Target, a peroxiredoxin from Burkholderiales: MVTATRLGKPYCVEIGNGRSVVRSDTHKDGQGGDAGMRPHELLESALAACVCMSIDLAARRAGVTLPACTADVAVDRLDHETGFDIALRFAAPLSHAQQTLVRDAVQASPVARTLGKPIRVRPATIVSG

Starting antibody Fv: VH: QVQLQESGPGLVKPSETLSLTCTVSGFPVSEADWHWVRQAPGKGLEWLGVIDKDGSTLYNTPFTSRLTISVDTSKNQFSLKLSSVTAADTAVYYCARQRSSYLSHWGQGTLVTVSS VL: EIVLTQSPDFQSVTPKEKVTITCRASQSVGKKVHWYQQKPDQSPKLLIKHVLFPLSGIPSRFSGSGSGTDFTLTINSLEAEDAATYYCQQSYSSLLTFGQGTKLEIK

Computed backbone of the complex, before any changes:
Amino acid sequence: MVTATRLGKPYCVEIGNGRSVVRSDTHKDGQGGDAGMRPHELLESALAACVCMSIDLAARRAGVTLPACTADVAVDRLDHETGFDIALRFAAPLSHAQQTLVRDAVQASPVARTLGKPIRVRPATIVSG
Amino acid sequence: QVQLQESGPGLVKPSETLSLTCTVSGFPVSEADWHWVRQAPGKGLEWLGVIDKDGSTLYNTPFTSRLTISVDTSKNQFSLKLSSVTAADTAVYYCARQRSSYLSHWGQGTLVTVSS
Amino acid sequence: EIVLTQSPDFQSVTPKEKVTITCRASQSVGKKVHWYQQKPDQSPKLLIKHVLFPLSGIPSRFSGSGSGTDFTLTINSLEAEDAATYYCQQSYSSLLTFGQGTKLEIK
């Protein structure tokens, strides 16, 4: 669970889980700033991070060494679905076996699997102070 | 399935107001950000402005005093008005739909000639 | 204003050759660059979004690369139907800008 708290200026928020803190911000209606990633960039970041971690885990379990990896993730909001495009770059070419291991790790990524299910944003509960 | 169609007069006199309408089918005009882009004969693409789903507008700097973009949700249309036109405003005018941060759908374009 | 400068302005090319078109931004735009194809008397058509991702139905001979200020559209084996003008566009700023265009003609 994370908690987002509005800082004094529009639209910056501080987001924490009790151990780590990040900031999110945006520009809207002539207000706001660049104090952190935009909300959709945080969503892209969750998938990018999970994909990198899943590849790392798969390589360790298989006893395979991989070149350094960079993941680019872009959200693509379409009419009837939201897509996430993933591009992986490696510092050196991969063998066929390494490519298979990487593809399988991406498919098994927990955040990718979560995003691949129907998503329901339930109505917010408003609690009185 | 989303289609955009420009309409309006093809000839406008200097100093008058150029007025174009983009009719949107297959998607609610209130649910996306909509752009106008123009292209003078033999020239490149020039971004004019956008109206977002909240009704806020942003215009390219040279056009801030002359350009108005508006939405009519009842007709599922959005419109462009460009005042005080000159021959330099002769161009093909395109309407376009934004998805994410790119222009995914374009109308066929309509030529507007500014001439006496 | 973020200026996009394409190179070359014009290129006469032979089918099957590799074609490279560059786009340079006046400041860093991350990966917020998109490529469009415009054939004569037609509307622009989006080819590649966010530098790297071709749209569905785009031939595999089209690819993009780059980050920051320097971006490239590559056509690995040119087909006659690829004769068109190509534009890059940045969306890093809310004020969108296009490159001036690169016209490809078939020899």

The site lies mainly on target strands, where Asp72, Asp76 and Asp85 accompany the nonpolar Ala74, Leu78, Ile86 and Ala87 and the basic Arg77 and Arg89. Loops contribute Lys28, Asp29 and Asp79, and a helix contributes Glu41. Binder residues are marked HC (heavy chain) or LC (light chain), and unmarked residues belong to the target. Numbering is sequential along each chain. All structures and binding outcomes here are computational predictions, and none has been measured experimentally. Each step modifies the parent, the best design up to that point, and is compared with it.

Step 1 combines HC F27I with LC L52H/F53Y. In the parent, HC Phe27 in CDR-H1 rests against Asp79. In CDR-L2, LC Leu52 meets Asp72, and LC Phe53 covers Asp85, Ile86 and Ala87. The variant is a far poorer predicted binder and is dropped. It cannot be placed reliably on the target, so disrupted packing is plausible but no single substitution can be blamed.

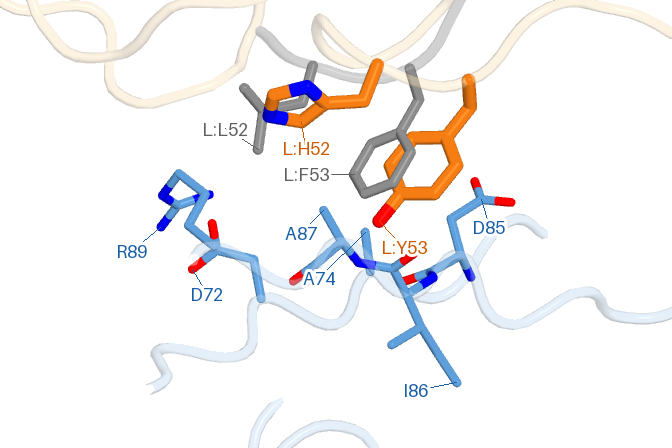
LC L52H/F53Y near Asp72, Asp85, Ile86 and Ala87, with old side chains in gray, new ones in orange and target residues in blue. Here and below, any dashes link polar atoms that lie close in one sampled model; only those that persist from model to model count as bonds in the text.

Step 2 makes HC S56I in CDR-H2, where the serine only grazes Asp29. The modelled interaction is essentially unchanged, and the parent stays. Isoleucine makes the same marginal contact, suggesting that its extra nonpolar surface finds little to cover.

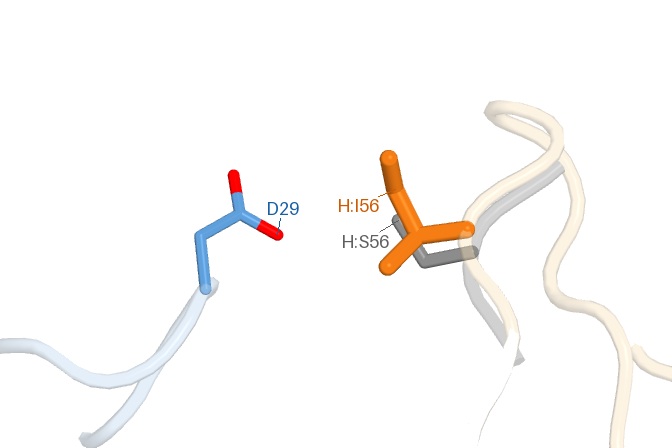
HC S56I beside Asp29.

Step 3 joins HC F27D/R99L to LC F53Y. HC Phe27 contacts Asp79, HC Arg99 in CDR-H3 lies against Leu78 and forms a salt bridge with Asp79, and LC Phe53 spans Asp85 to Ala87. The set is predicted to destabilize the complex and is discarded. No dependable binding geometry emerges. Placing a carboxylate near Asp79 while removing a positive charge may contribute.

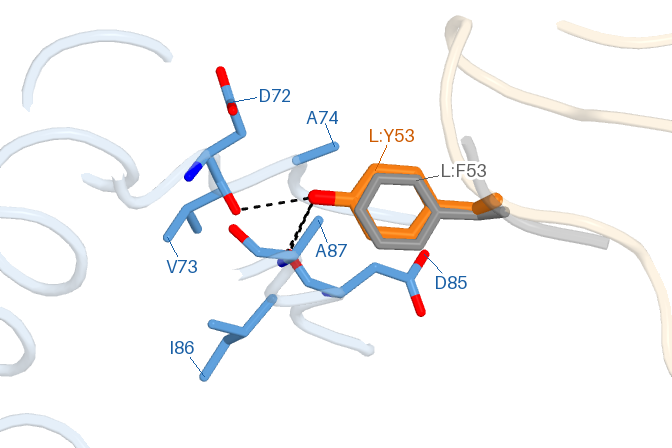
LC F53Y with Ala74, Asp85, Ile86 and Ala87.

Step 4 makes HC D52T/R99L. HC Asp52 in CDR-H2 has no persistent target contact, whereas HC Arg99 engages Leu78 and Asp79. This design is a better predicted binder and becomes the parent. HC Leu99 gives up the salt bridge but stays against Leu78, a suitable nonpolar partner, while HC Thr52 still makes no lasting contact. Elsewhere, HC Ser100 gains a hydrogen bond to Asp76 and LC Phe53 reaches Ala74. These additions may outweigh the lost ion pair, although neither substitution is isolated.

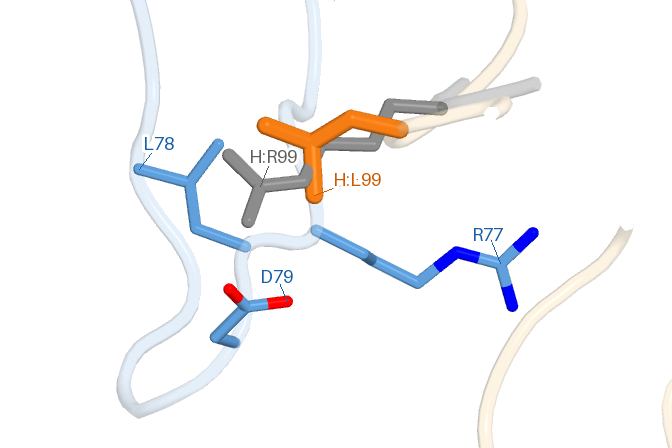
HC R99L with Arg77, Leu78 and Asp79.

Step 5 combines HC F27Y with LC K49R/H50M. HC Phe27 touches Asp79, the framework residue LC Lys49 lies along Asp76 and pairs with both Asp76 and Asp85, and LC His50 sits on Ala74. The modelled interaction gets weaker, so the parent is retained. HC Tyr27 adds a hydrogen bond to Asp79, and LC Arg49 keeps both salt bridges but not the packing against Asp76. LC Met50 scarcely reaches Ala74, and LC Lys31 loses a salt bridge to Asp72. A looser light-chain fit probably costs more than the hydrogen bond returns.

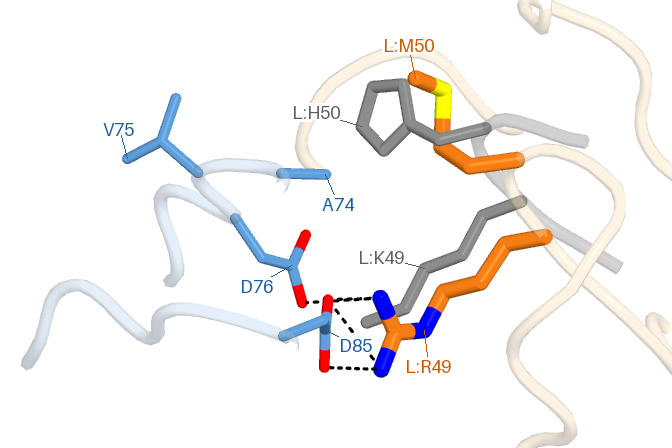
LC K49R/H50M with Ala74, Asp76 and Asp85.

Step 6 introduces HC R97K/Y102Q and LC F53N. In CDR-H3, HC Arg97 pairs with Asp79, and HC Tyr102 both leans on and hydrogen-bonds to Asp76. LC Phe53 covers Ala74 and Asp85 to Ala87. The variant is far inferior by the score and is set aside. Its position on the target is uncertain, but exchanging two aromatic rings for smaller polar amides likely removes useful buried surface.

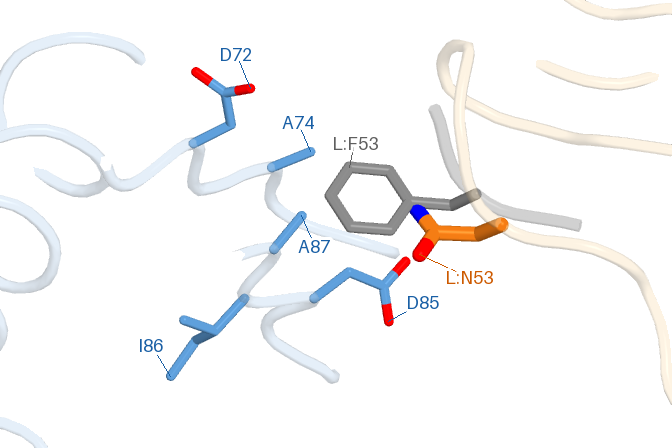
LC F53N with Ala74, Asp85, Ile86 and Ala87.

Step 7 makes HC L99R/L103F and LC G30F. HC Leu99 contacts Leu78, while neither HC Leu103 in CDR-H3 nor LC Gly30 in CDR-L1 consistently meets the target. The combination is predicted to stabilize the complex and is carried forward. The restored HC Arg99 lies against Arg77 and Leu78 and pairs again with Asp79, while neither phenylalanine makes a lasting target contact. Asp76 loses its hydrogen bond from HC Ser100 and its packing with HC Tyr102 and LC Lys49, and HC Asp54 approaches the like-charged Asp29. The arginine may help, but step 4 improved while removing it, so indirect effects of the phenylalanines are also plausible.

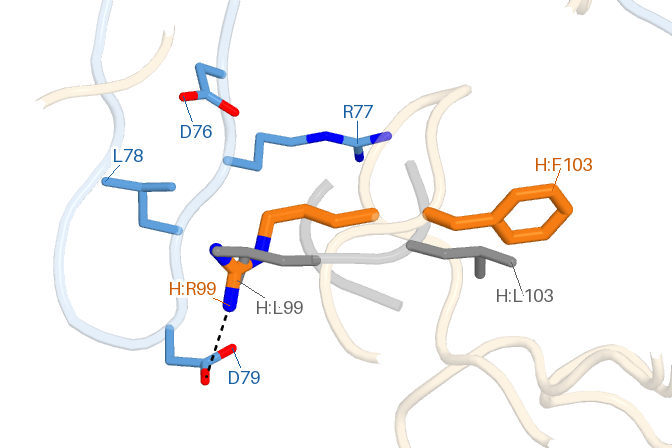
HC L99R/L103F with Asp76, Arg77, Leu78 and Asp79.

Step 8 pairs HC R99L with LC K31R. HC Arg99 contacts Arg77, Leu78 and Asp79, and LC Lys31 in CDR-L1 forms a salt bridge with Asp72 close to the positive Arg89. The result is a poorer predicted binder and is not kept. LC Arg31 reproduces the lysine's contacts and LC Lys49 regains packing against Asp76, but HC Leu99 retains only Leu78. Given step 4, either the effect of leucine depends on its surroundings or the accompanying substitutions decide the outcome.

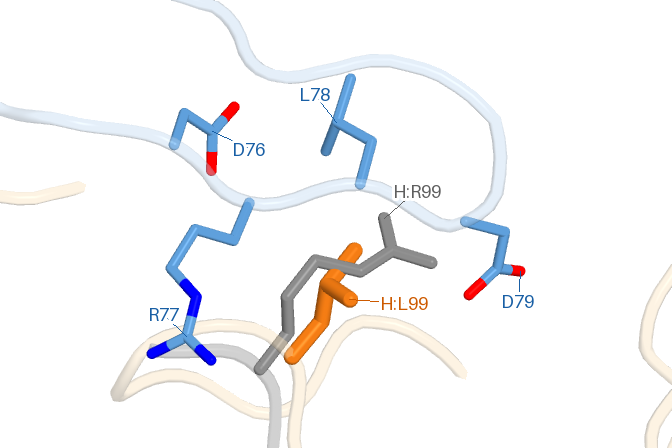
HC R99L with Asp76, Arg77, Leu78 and Asp79.

Step 9 combines HC S56T/R99E with LC L52I. HC Ser56 skims Asp29, HC Arg99 runs along Arg77 and Leu78 to pair with Asp79, and LC Leu52 touches Asp72. The modelled interaction gets much weaker, and the parent stands. HC Thr56 hydrogen-bonds to Asp29, LC Ile52 shifts to Ala87, and LC Phe53 leaves Ala74. HC Glu99 still meets Leu78 but brings a negative charge close to Asp79. That repulsion is a likely cost, possibly compounded by the altered CDR-L2 packing.

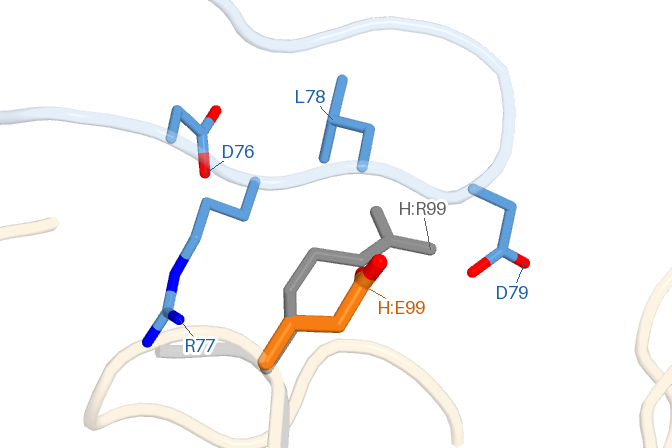
HC R99E with Arg77, Leu78 and Asp79.

Step 10 applies HC S56I to the present parent, whose serine makes only glancing contact with Asp29. Predicted binding is about the same, and the substitution is not adopted. As in step 2, isoleucine remains at the fringe of the interface.

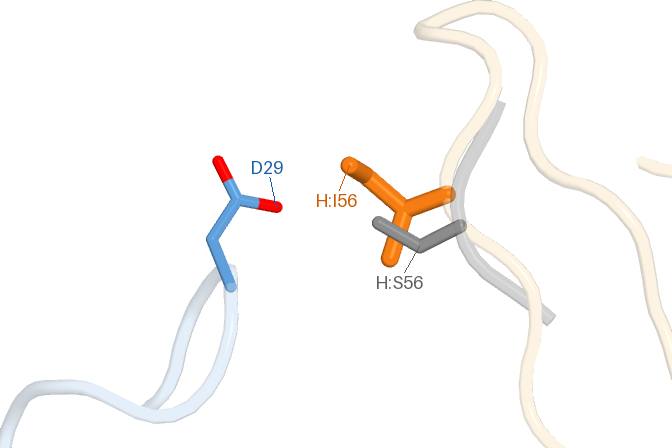
HC S56I and the target's Asp29.

Step 11 introduces HC S100N and LC K49N/L52W. HC Ser100 lightly touches Val75, Asp76 and Arg77, LC Lys49 bridges Asp76 and Asp85, and LC Leu52 rests on Asp72. The design is inferior by the score and is dropped. HC Asn100 settles against Asp76, hydrogen-bonding to it and to the Arg77 backbone, and LC Trp52 spreads over Asp72, Ala87 and Arg89. LC Asn49, however, loses steady contact with the target. The gains probably cannot compensate for depriving two carboxylates of their positive partner.

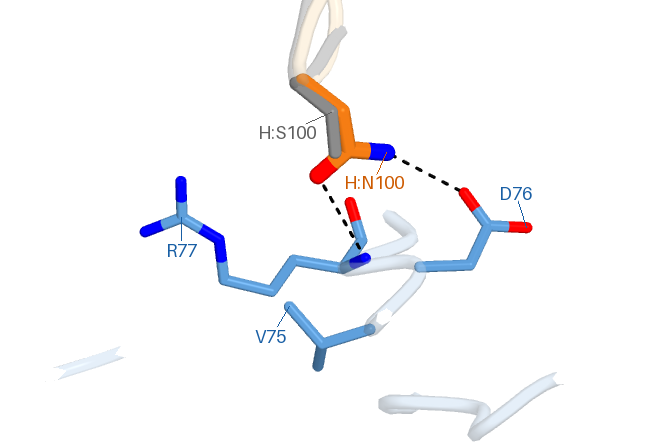
HC S100N with Val75, Asp76 and Arg77.

Step 12 makes LC S91V in CDR-L3, where the serine has no sustained target contact. The modelled interaction gets stronger, and this variant becomes the parent. Valine does not engage the target either, but HC Ser100 gains a hydrogen bond to the Arg77 backbone and HC Tyr102 again lies against Asp76, while HC Arg99 loses its salt bridge to Asp79. The improvement belongs to this one substitution, which may act by repositioning CDR-H3.

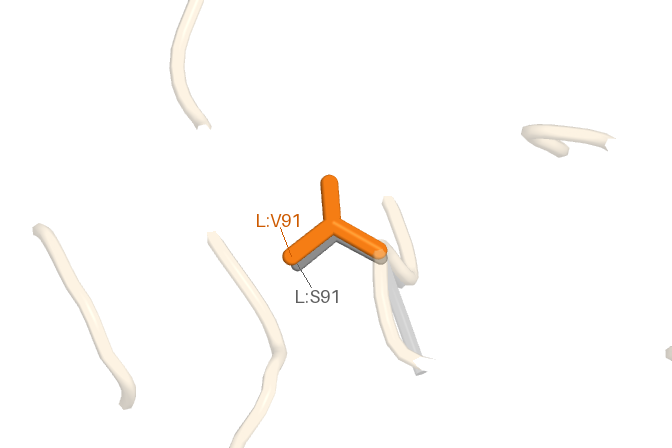
LC S91V, with no target residue near enough to be drawn.

Step 13 makes HC D54G/S100D. HC Asp54 in CDR-H2 pairs with Lys28 but sits near Asp29, and HC Ser100 hydrogen-bonds to Asp76 and the Arg77 backbone. The variant is comparable by the score, so the parent remains. HC Gly54 sheds both the attraction and the repulsion, while HC Asp100 exchanges the hydrogen bonds for a salt bridge with Arg77. These gains and losses may roughly cancel.

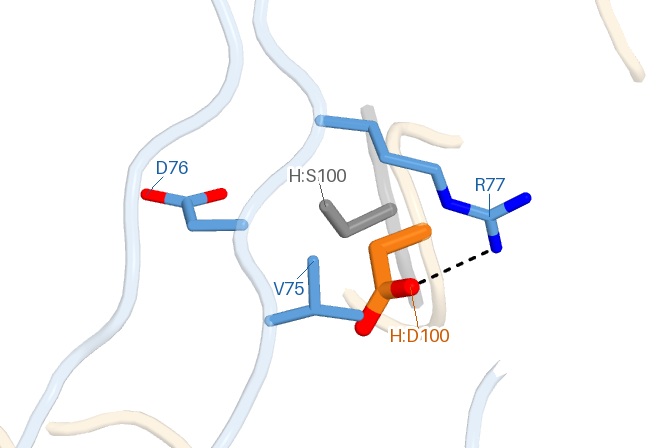
HC S100D with Val75, Asp76 and Arg77.

Step 14 makes HC S56I in the parent carrying LC Val91, where the serine again just brushes Asp29. The predicted stability of the complex hardly changes, and the parent is kept. Isoleucine adds no contact, consistent with a tolerant peripheral position.

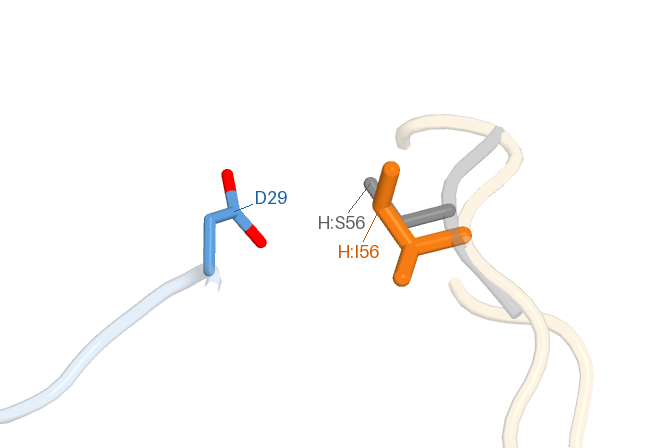
HC S56I next to Asp29.

The best design is that of step 12, which carries HC D52T/L103F and LC G30F/S91V: VH: QVQLQESGPGLVKPSETLSLTCTVSGFPVSEADWHWVRQAPGKGLEWLGVITKDGSTLYNTPFTSRLTISVDTSKNQFSLKLSSVTAADTAVYYCARQRSSYFSHWGQGTLVTVSS VL: EIVLTQSPDFQSVTPKEKVTITCRASQSVFKKVHWYQQKPDQSPKLLIKHVLFPLSGIPSRFSGSGSGTDFTLTINSLEAEDAATYYCQQVYSSLLTFGQGTKLEIK

It is a far better predicted binder than the starting Fv, although its interface is modelled with only moderate confidence.

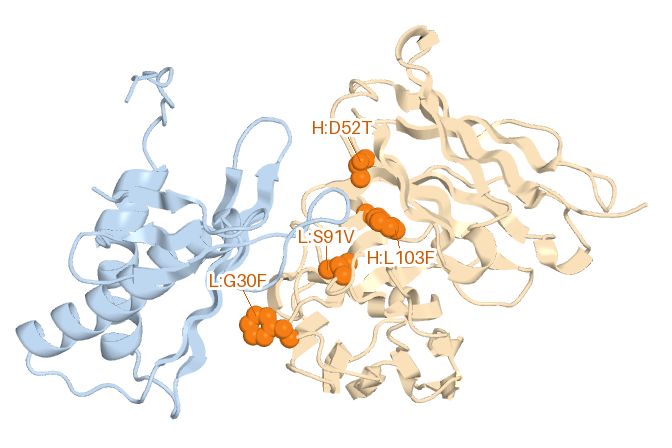
The final complex, with the target in pale blue, the binder in pale orange and side chains that differ from the start as orange spheres.

Against this target, the predictions favor positive side chains facing the acidic residues: HC Arg97 at Asp79, LC Lys49 between Asp76 and Asp85, LC Lys31 at Asp72 and LC Lys32 at Glu41. They also favor aromatic and nonpolar packing, with LC Phe53 over Ala74 and Asp85 to Ala87, LC His50 on Ala74, LC Leu52 on Asp72 and HC Phe27 on Asp79. HC Ser100 and HC Tyr102 supply hydrogen bonds to Asp76. HC position 99 suits a side chain that reaches Leu78, and its salt bridge appears dispensable. None of the retained substitutions steadily touches the target, so supporting positions such as LC 91 deserve attention, whereas isoleucine at HC 56 offers no predicted gain.

The changes to avoid are inferred from combined substitutions and are therefore less certain. The predictions disfavor acidic residues near Asp79, removal of the positive charge at LC 49, and replacement of the packing residues at HC 27 and LC 50, 52 and 53.